Designing a minibinder against a Clostridium ferritin-like protein

The target is a ferritin-like domain-containing protein from Clostridium, possibly just one domain of it. Its sequence is: MKNRNINDLNTLLKGEYMAIDKYDHYIKGIVNEQVKGELQNIQKMHKKQAENISTKIQQLGGNPLNGSGITGFISDIASNIRNEKDAQSILKGAIEGEKMGLDATTQILNNITDEDSKNLINGIINENRNALSALGSITNNSNNIQ

The site is a largely helical surface with adjoining loops, where methionines and isoleucines lie among charged and polar side chains. The binder has 75 residues and starts as: SKEKEIKKLIKKAKKLIKKLKKKPIDEEILDELKEIFGSDFLEDVVENPGIYSKIIIIMLKFVILIAEEALEALQ

Nothing here is measured; every structure and every effect on binding is a prediction.

The binder's fourth helix supplies most of the starting interface, running past the target's M18, K22 and M100, while its first three helices add contacts near the target's K14, L65 and I74. Below, edited positions are always the binder's, and the residues they touch are the target's. Each mutant is built on the current lead, initially the starting design, and compared with it.

Binder I58 rests on the target's M100, D103 and A104, and I66 on K22 and I74. Can I58→E with I66→E be regarded as beneficial for engaging the target? No, the pair is predicted to be severely detrimental. The mutant has no reliable docked position, so its contacts cannot be read. Burying charges where hydrophobic side chains sat is probably costly, though either edit could be responsible.

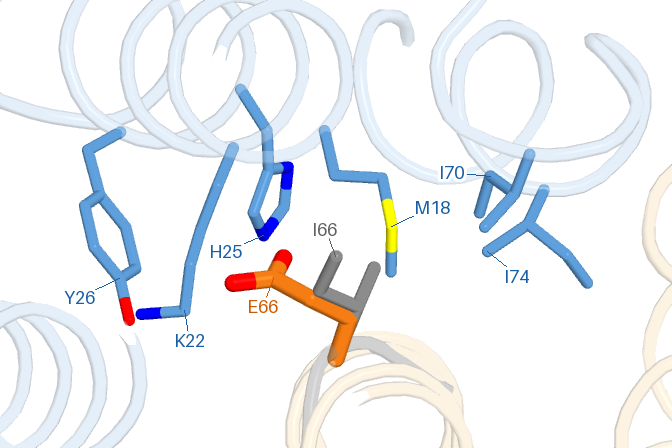
I66→E laid onto the earlier design's pose near target K22 and I74, with the old side chain gray, the new one orange and target residues blue. In every panel, a dashed line is a polar contact in that particular model; the text goes by what most predictions agree on, which may be fewer bonds.

Binder V46 has no lasting contact, while I58 lies against M100, D103 and A104. Is this a worse binder after V46→L and I58→L? Yes, it is predicted to bind far worse. L46 still stays clear of the target, and L58 keeps D103 and A104 but loses M100. Binder F37 also loses its backbone hydrogen bond to K14 and its contact with M18, and binder M59 leaves K14. Leucine's different branching may fit poorly at 58, or the larger residue at 46 may disturb the binder's own packing.

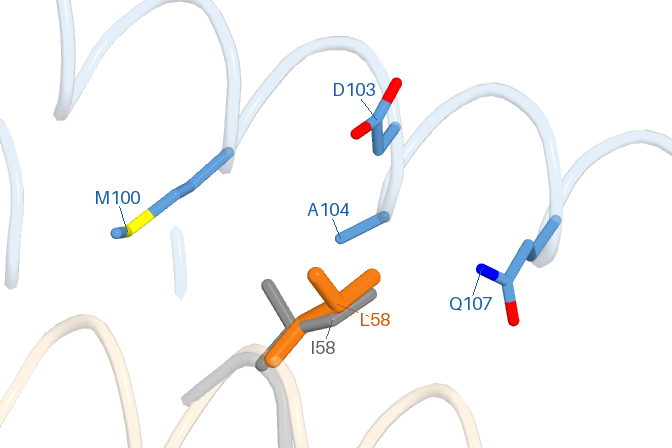
I58→L beside target M100, D103, A104 and Q107.

Binder F41 touches T11, K14 and L65, and L74 touches I81. Binder E69 forms a salt bridge with K22 and a hydrogen bond to Y26, and meets K85. Does the mutant with F41→Y, E69→P and L74→A show enhanced affinity? No, predicted affinity is greatly diminished. The binder shifts, with Y41 now against K14 and I70 and making a backbone hydrogen bond to K14. P69 only grazes K85, and A74 loses steady contact. Proline removes the polar pairing and tends to break helices, making it a plausible but unproven culprit.

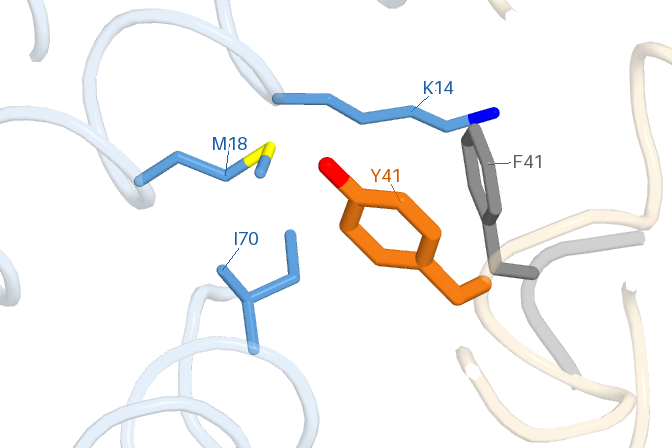
F41→Y near target K14, M18 and I70, with the old binder laid onto the new pose.

Binder K54 only brushes Q107, and L74 sits on I81. How does the mutant with K54→L and L74→W stack up against the current lead? Behind it, by prediction. L54 settles against Q107, but W74 leaves I81 and merely skims N80 and R82. Giving up that hydrophobic contact may outweigh the gain at 54.

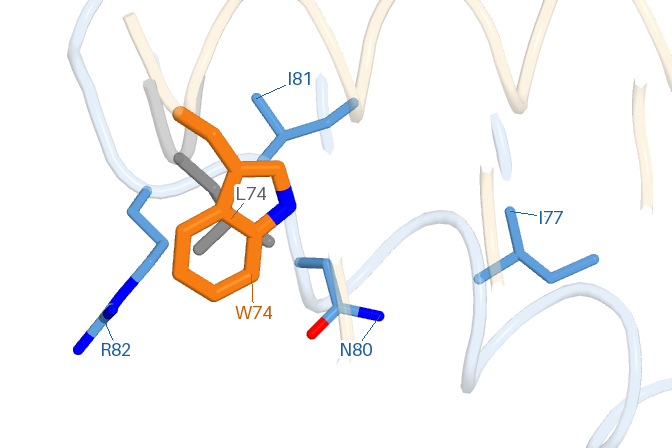
L74→W among target I77, N80, I81 and R82.

Binder D40 touches the target's L65, and F41 covers T11, K14 and L65. What would you expect D40→M and F41→S to do to binding strength, if anything? They are predicted to weaken it. Neither new side chain keeps a steady hold on the target. Serine is probably too small to replace the ring's surface, although the loss of the aspartate may matter too.

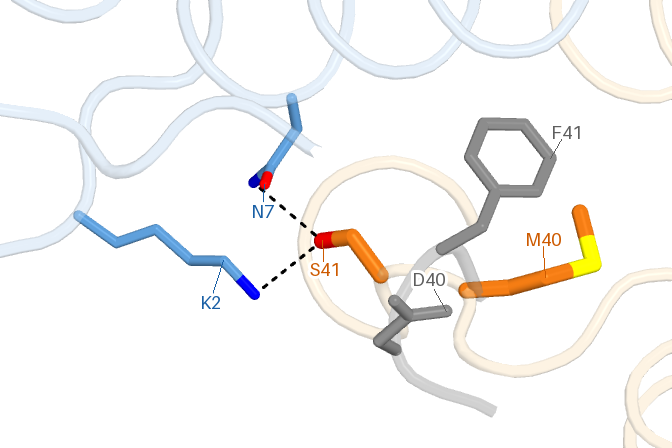
F41→S and D40→M with target K2 and N7, the old binder laid onto the new pose.

Binder K61 scarcely reaches M100, whereas F62 nestles among M18, K22, G97 and M100. Can K61→T with F62→L be counted as beneficial? No, the computed effect is strongly detrimental. T61 leans on M100, but L62 no longer reaches G97, and the binder's F41, I55 and L65 lose T11, Q107 and M100 respectively. Glycine, having no side chain, probably leaves a hollow that phenylalanine fills better than leucine.

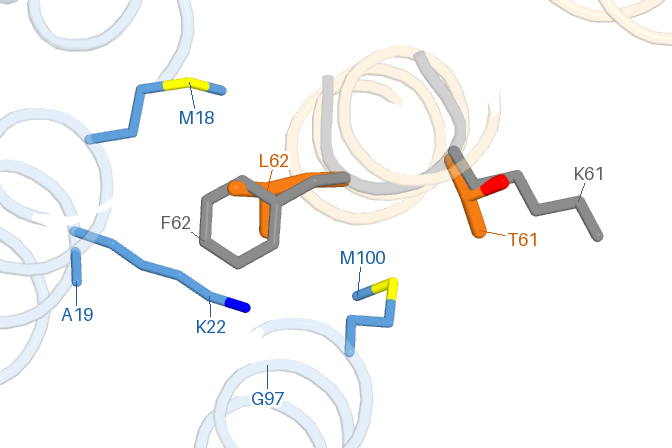
F62→L and K61→T beside target M18, A19, K22, G97 and M100.

Binder K61 lies at the fringe of M100, and A67 makes no regular contact. Is this a worse binder after K61→E and A67→I? Yes, it is predicted to bind much worse. E61 still hardly meets M100, and I67 stays off the target. The contacts do not explain this result.

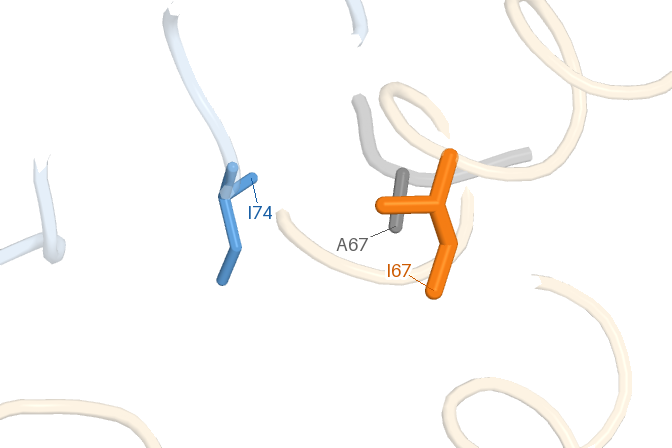
A67→I near target I74.

Binder I51 just grazes R4 and N111, while I66 lies on K22 and I74. Does the mutant with I51→K and I66→Q show enhanced affinity? Yes, predicted affinity is enhanced, and it becomes the current lead. K51 forms a salt bridge with D8 and rests on N111. Q66 keeps the old contacts and adds T71, hydrogen bonding to its backbone. Elsewhere, binder L9 gains I70 and binder D44 hydrogen bonds to N7. Both edits find polar partners, so either may help. Unlike the glutamate tried at 66, glutamine is neutral and can donate a hydrogen bond.

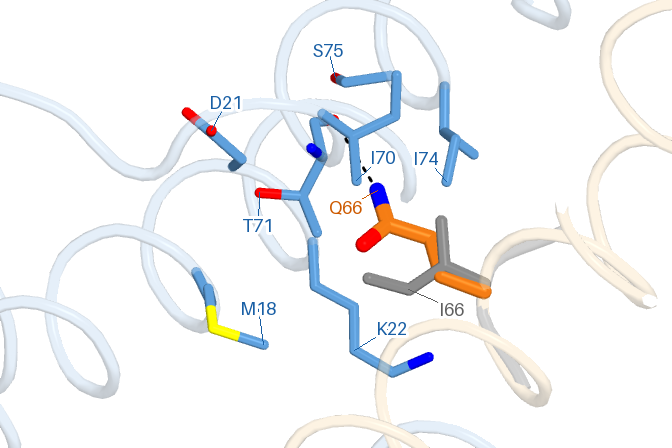
I66→Q among target K22, I70, T71 and I74.

In the current lead, binder D44 touches and hydrogen bonds to N7, and L74 now rests on I77. How does the mutant with D44→M and L74→Y stack up? Roughly level in predicted binding, so neither edit is kept. M44 spreads across N7, N10 and T11, while Y74 and binder A73 meet I81. The added packing may only offset the hydrogen bond and the I77 contact given up.

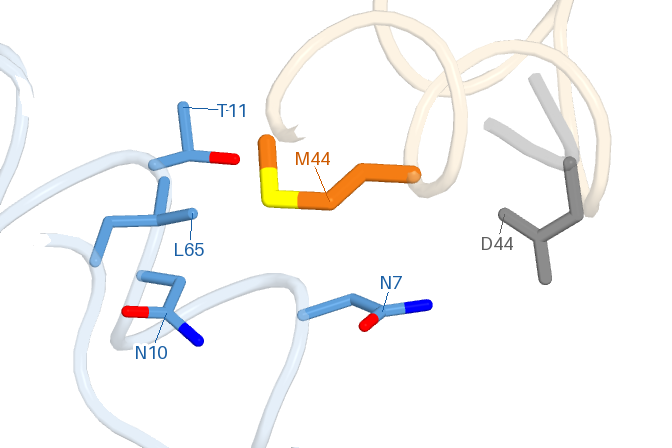
D44→M near target N7, N10 and T11, with the old binder laid onto the new pose.

Binder D44 still bonds to N7, and A73 is barely within reach of A78 and N80. What would you expect D44→V and A73→L to do to binding? They are predicted to strengthen it, and both are carried forward. V44 stays against N7, and L73 extends to A78, I81 and K85. The binder's E47 now hydrogen bonds to N7, while its Y52 touches N7 and bonds to the backbone of D8. Leucine plausibly covers surface that alanine cannot reach, but the rearrangement around N7 may contribute as well.

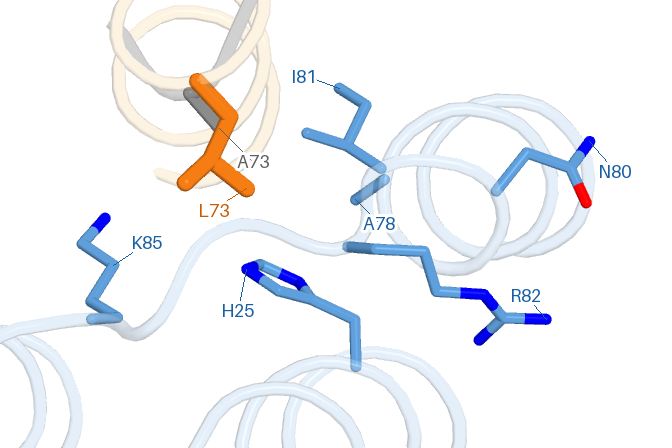
A73→L beside target A78, N80, I81 and K85.

Binder S39 has no steady partner, I55 touches Q107 and I108, and A70 lightly brushes I74, A78 and I81. Can S39→E, I55→V and A70→V be regarded as beneficial? Yes, they are predicted to be, and the mutant takes over as the current lead. E39 remains off the target, V55 keeps only I108, and V70 fits against I74, I77 and A78. Binder Y52 adds packing on D8, while binder L73 gives up A78. Fuller hydrophobic packing at 70 is a reasonable explanation, though no mutant isolates it.

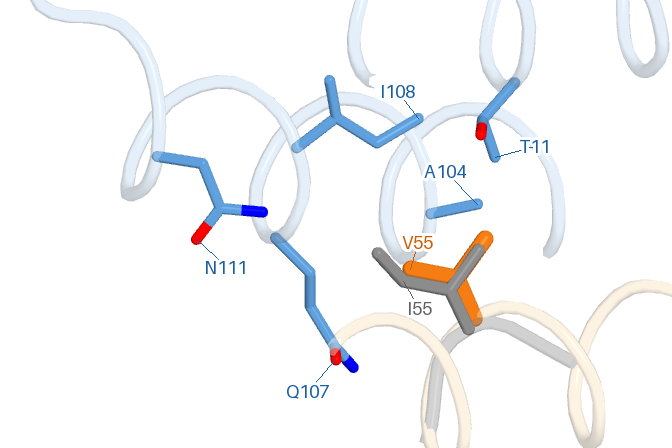
I55→V near target Q107, I108 and N111.

Binder K2 now touches I77, L9 touches I70 and I74, and F37 rests on M18 with a backbone hydrogen bond to K14. Is this a worse binder after K2→D, L9→I and F37→L? No, it is predicted to bind about the same, and the current lead stays. D2 keeps I77, I9 adds F73, and L37 keeps the hydrogen bond but loses M18. The binder's V44 and M59 gain L65 and T11 respectively, while its I36 loses a backbone bond to I70, its D40 a salt bridge to K14, and its V70 the contact with I77. Gains and losses may cancel.

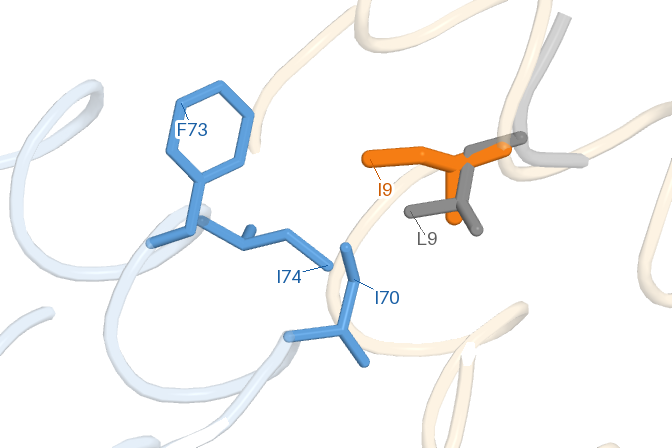
L9→I beside target I70, F73 and I74.

Take binder K2, on I77, and L9, on I70 and I74, leaving F37 alone. Does the mutant with K2→D and L9→I show enhanced affinity? No, predicted affinity is comparable, so it is set aside. D2 holds I77 and I9 again adds F73, but binder V70 slips off I77. This looks like one hydrophobic contact traded for another.

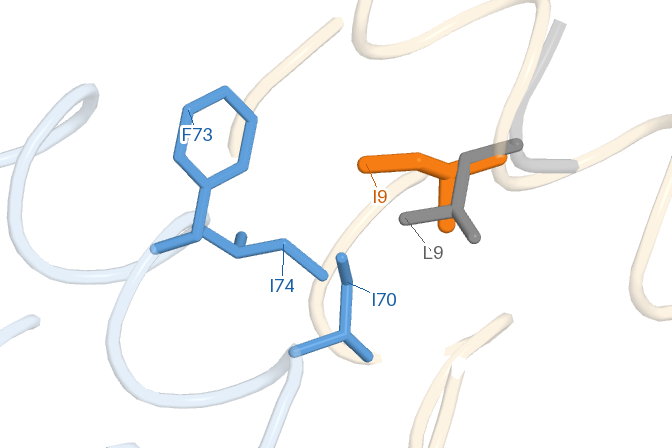
L9→I with target I70, F73 and I74.

Now pair binder K2, on I77, with F37, which meets K14 and M18. How does the mutant with K2→D and F37→L stack up? Roughly level by prediction, leaving the current lead in place. L37 keeps its backbone bond but loses M18, and the bonds from binder I36 and D40 disappear again, while binder F41 gains L65 and M59 gains T11. Neighbouring residues seem to compensate for the smaller side chain.

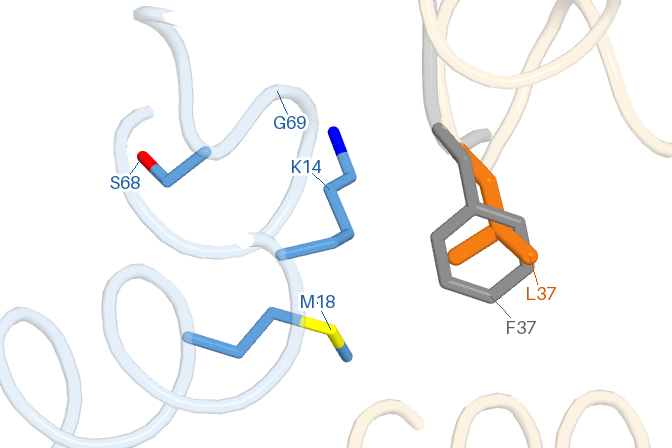
F37→L near target K14, M18, S68 and G69.

Binder K2 lies against I77, and E68 has no persistent contact. What would you expect K2→D and E68→K to do to binding? Probably nothing, according to the prediction, and neither is adopted. D2 still touches I77, and K68 stays away. Neither position has a charged partner on the target, which may be why reversing both charges matters so little.

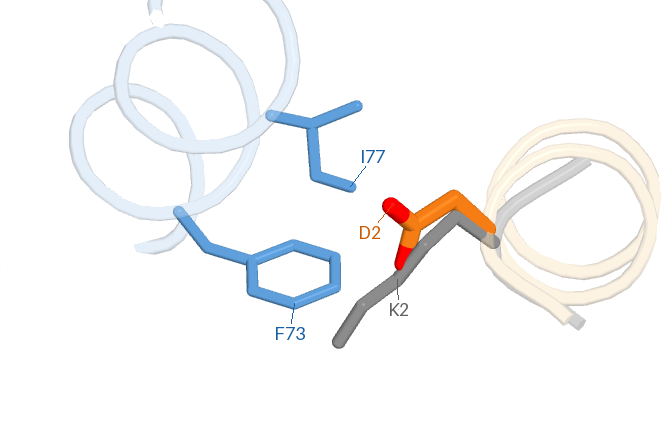
K2→D beside target F73 and I77.

Binder E5 hardly touches F73, L9 lies on I70 and I74, and F37 meets K14 and M18. Can E5→I, L9→I and F37→L be called beneficial? No, they are predicted to be inconsequential and are not retained. Both isoleucines reach F73, and L37 loses M18. Binder M59 gains T11, but binder K61 loses the M100 contact it has in the current lead. The bonds from binder I36 and D40 vanish, as in every mutant carrying L37. These losses may balance the new packing.

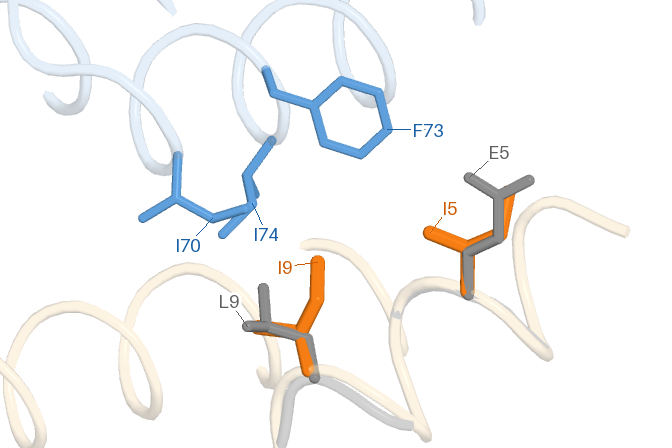
L9→I and E5→I beside target I70, F73 and I74.

Keep binder F37, and consider E5, at the edge of F73, and L9, on I70 and I74. Is this a worse binder after E5→I and L9→I? No, modelled binding is about the same, and the current lead stands. Both isoleucines again cover F73, while the binder's K54 loses Q107 and its V70 and L74 lose I77. Covering F73 seems to move contact around without a net benefit.

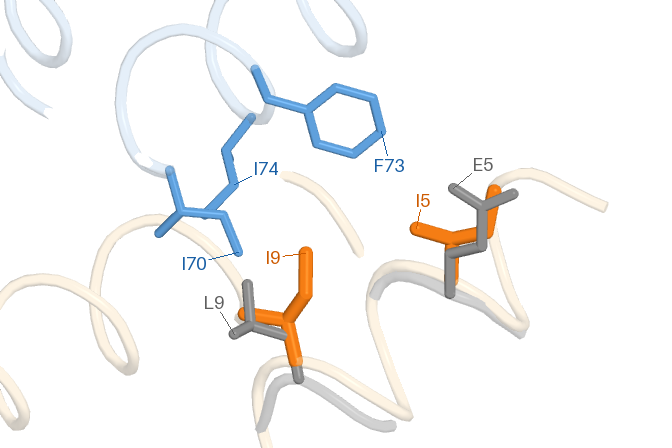
L9→I and E5→I with target I70, F73 and I74.

The best design overall carries S39→E, D44→V, I51→K, I55→V, I66→Q, A70→V and A73→L. It is predicted to bind far better than the starting design, with a confidently modelled interface. Its sequence is: SKEKEIKKLIKKAKKLIKKLKKKPIDEEILDELKEIFGEDFLEVVVENPGKYSKVIIIMLKFVILQAEEVLELLQ

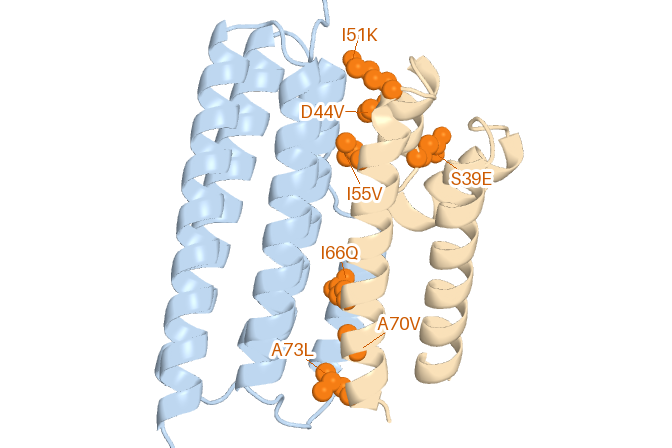
The whole final complex, with the target pale blue, the binder pale orange and side chains that differ from the start as orange spheres.

What, then, does this target want? The predictions favor a hydrophobic centre on the binder's fourth helix, with I58 on the target's M100 and A104, M59 on M18, and the ring of F62 reaching G97. They favor keeping binder F41 against the target's T11 and K14, and medium-sized aliphatic residues at binder positions 70, 73 and 74 for the target's patch of I74, I77, A78 and I81. Around these, they favor matched polar groups: binder K51 with target D8, binder Y52 with D8, binder Q66 with the backbone of target T71, and binder E69 with target K22 and Y26.

They disfavor the mutants that put glutamates at binder positions 58 and 66, leucine at 58 or 62, serine or tyrosine at 41, proline at 69, or alanine or tryptophan at 74, and the one pairing E61 with I67. Because edits come in groups, these preferences are inferences about individual positions. The substitutions tried at binder positions 2, 5, 9, 37 and 68 leave predicted binding about level, so extra contact with the target's F73 offers no evident advantage.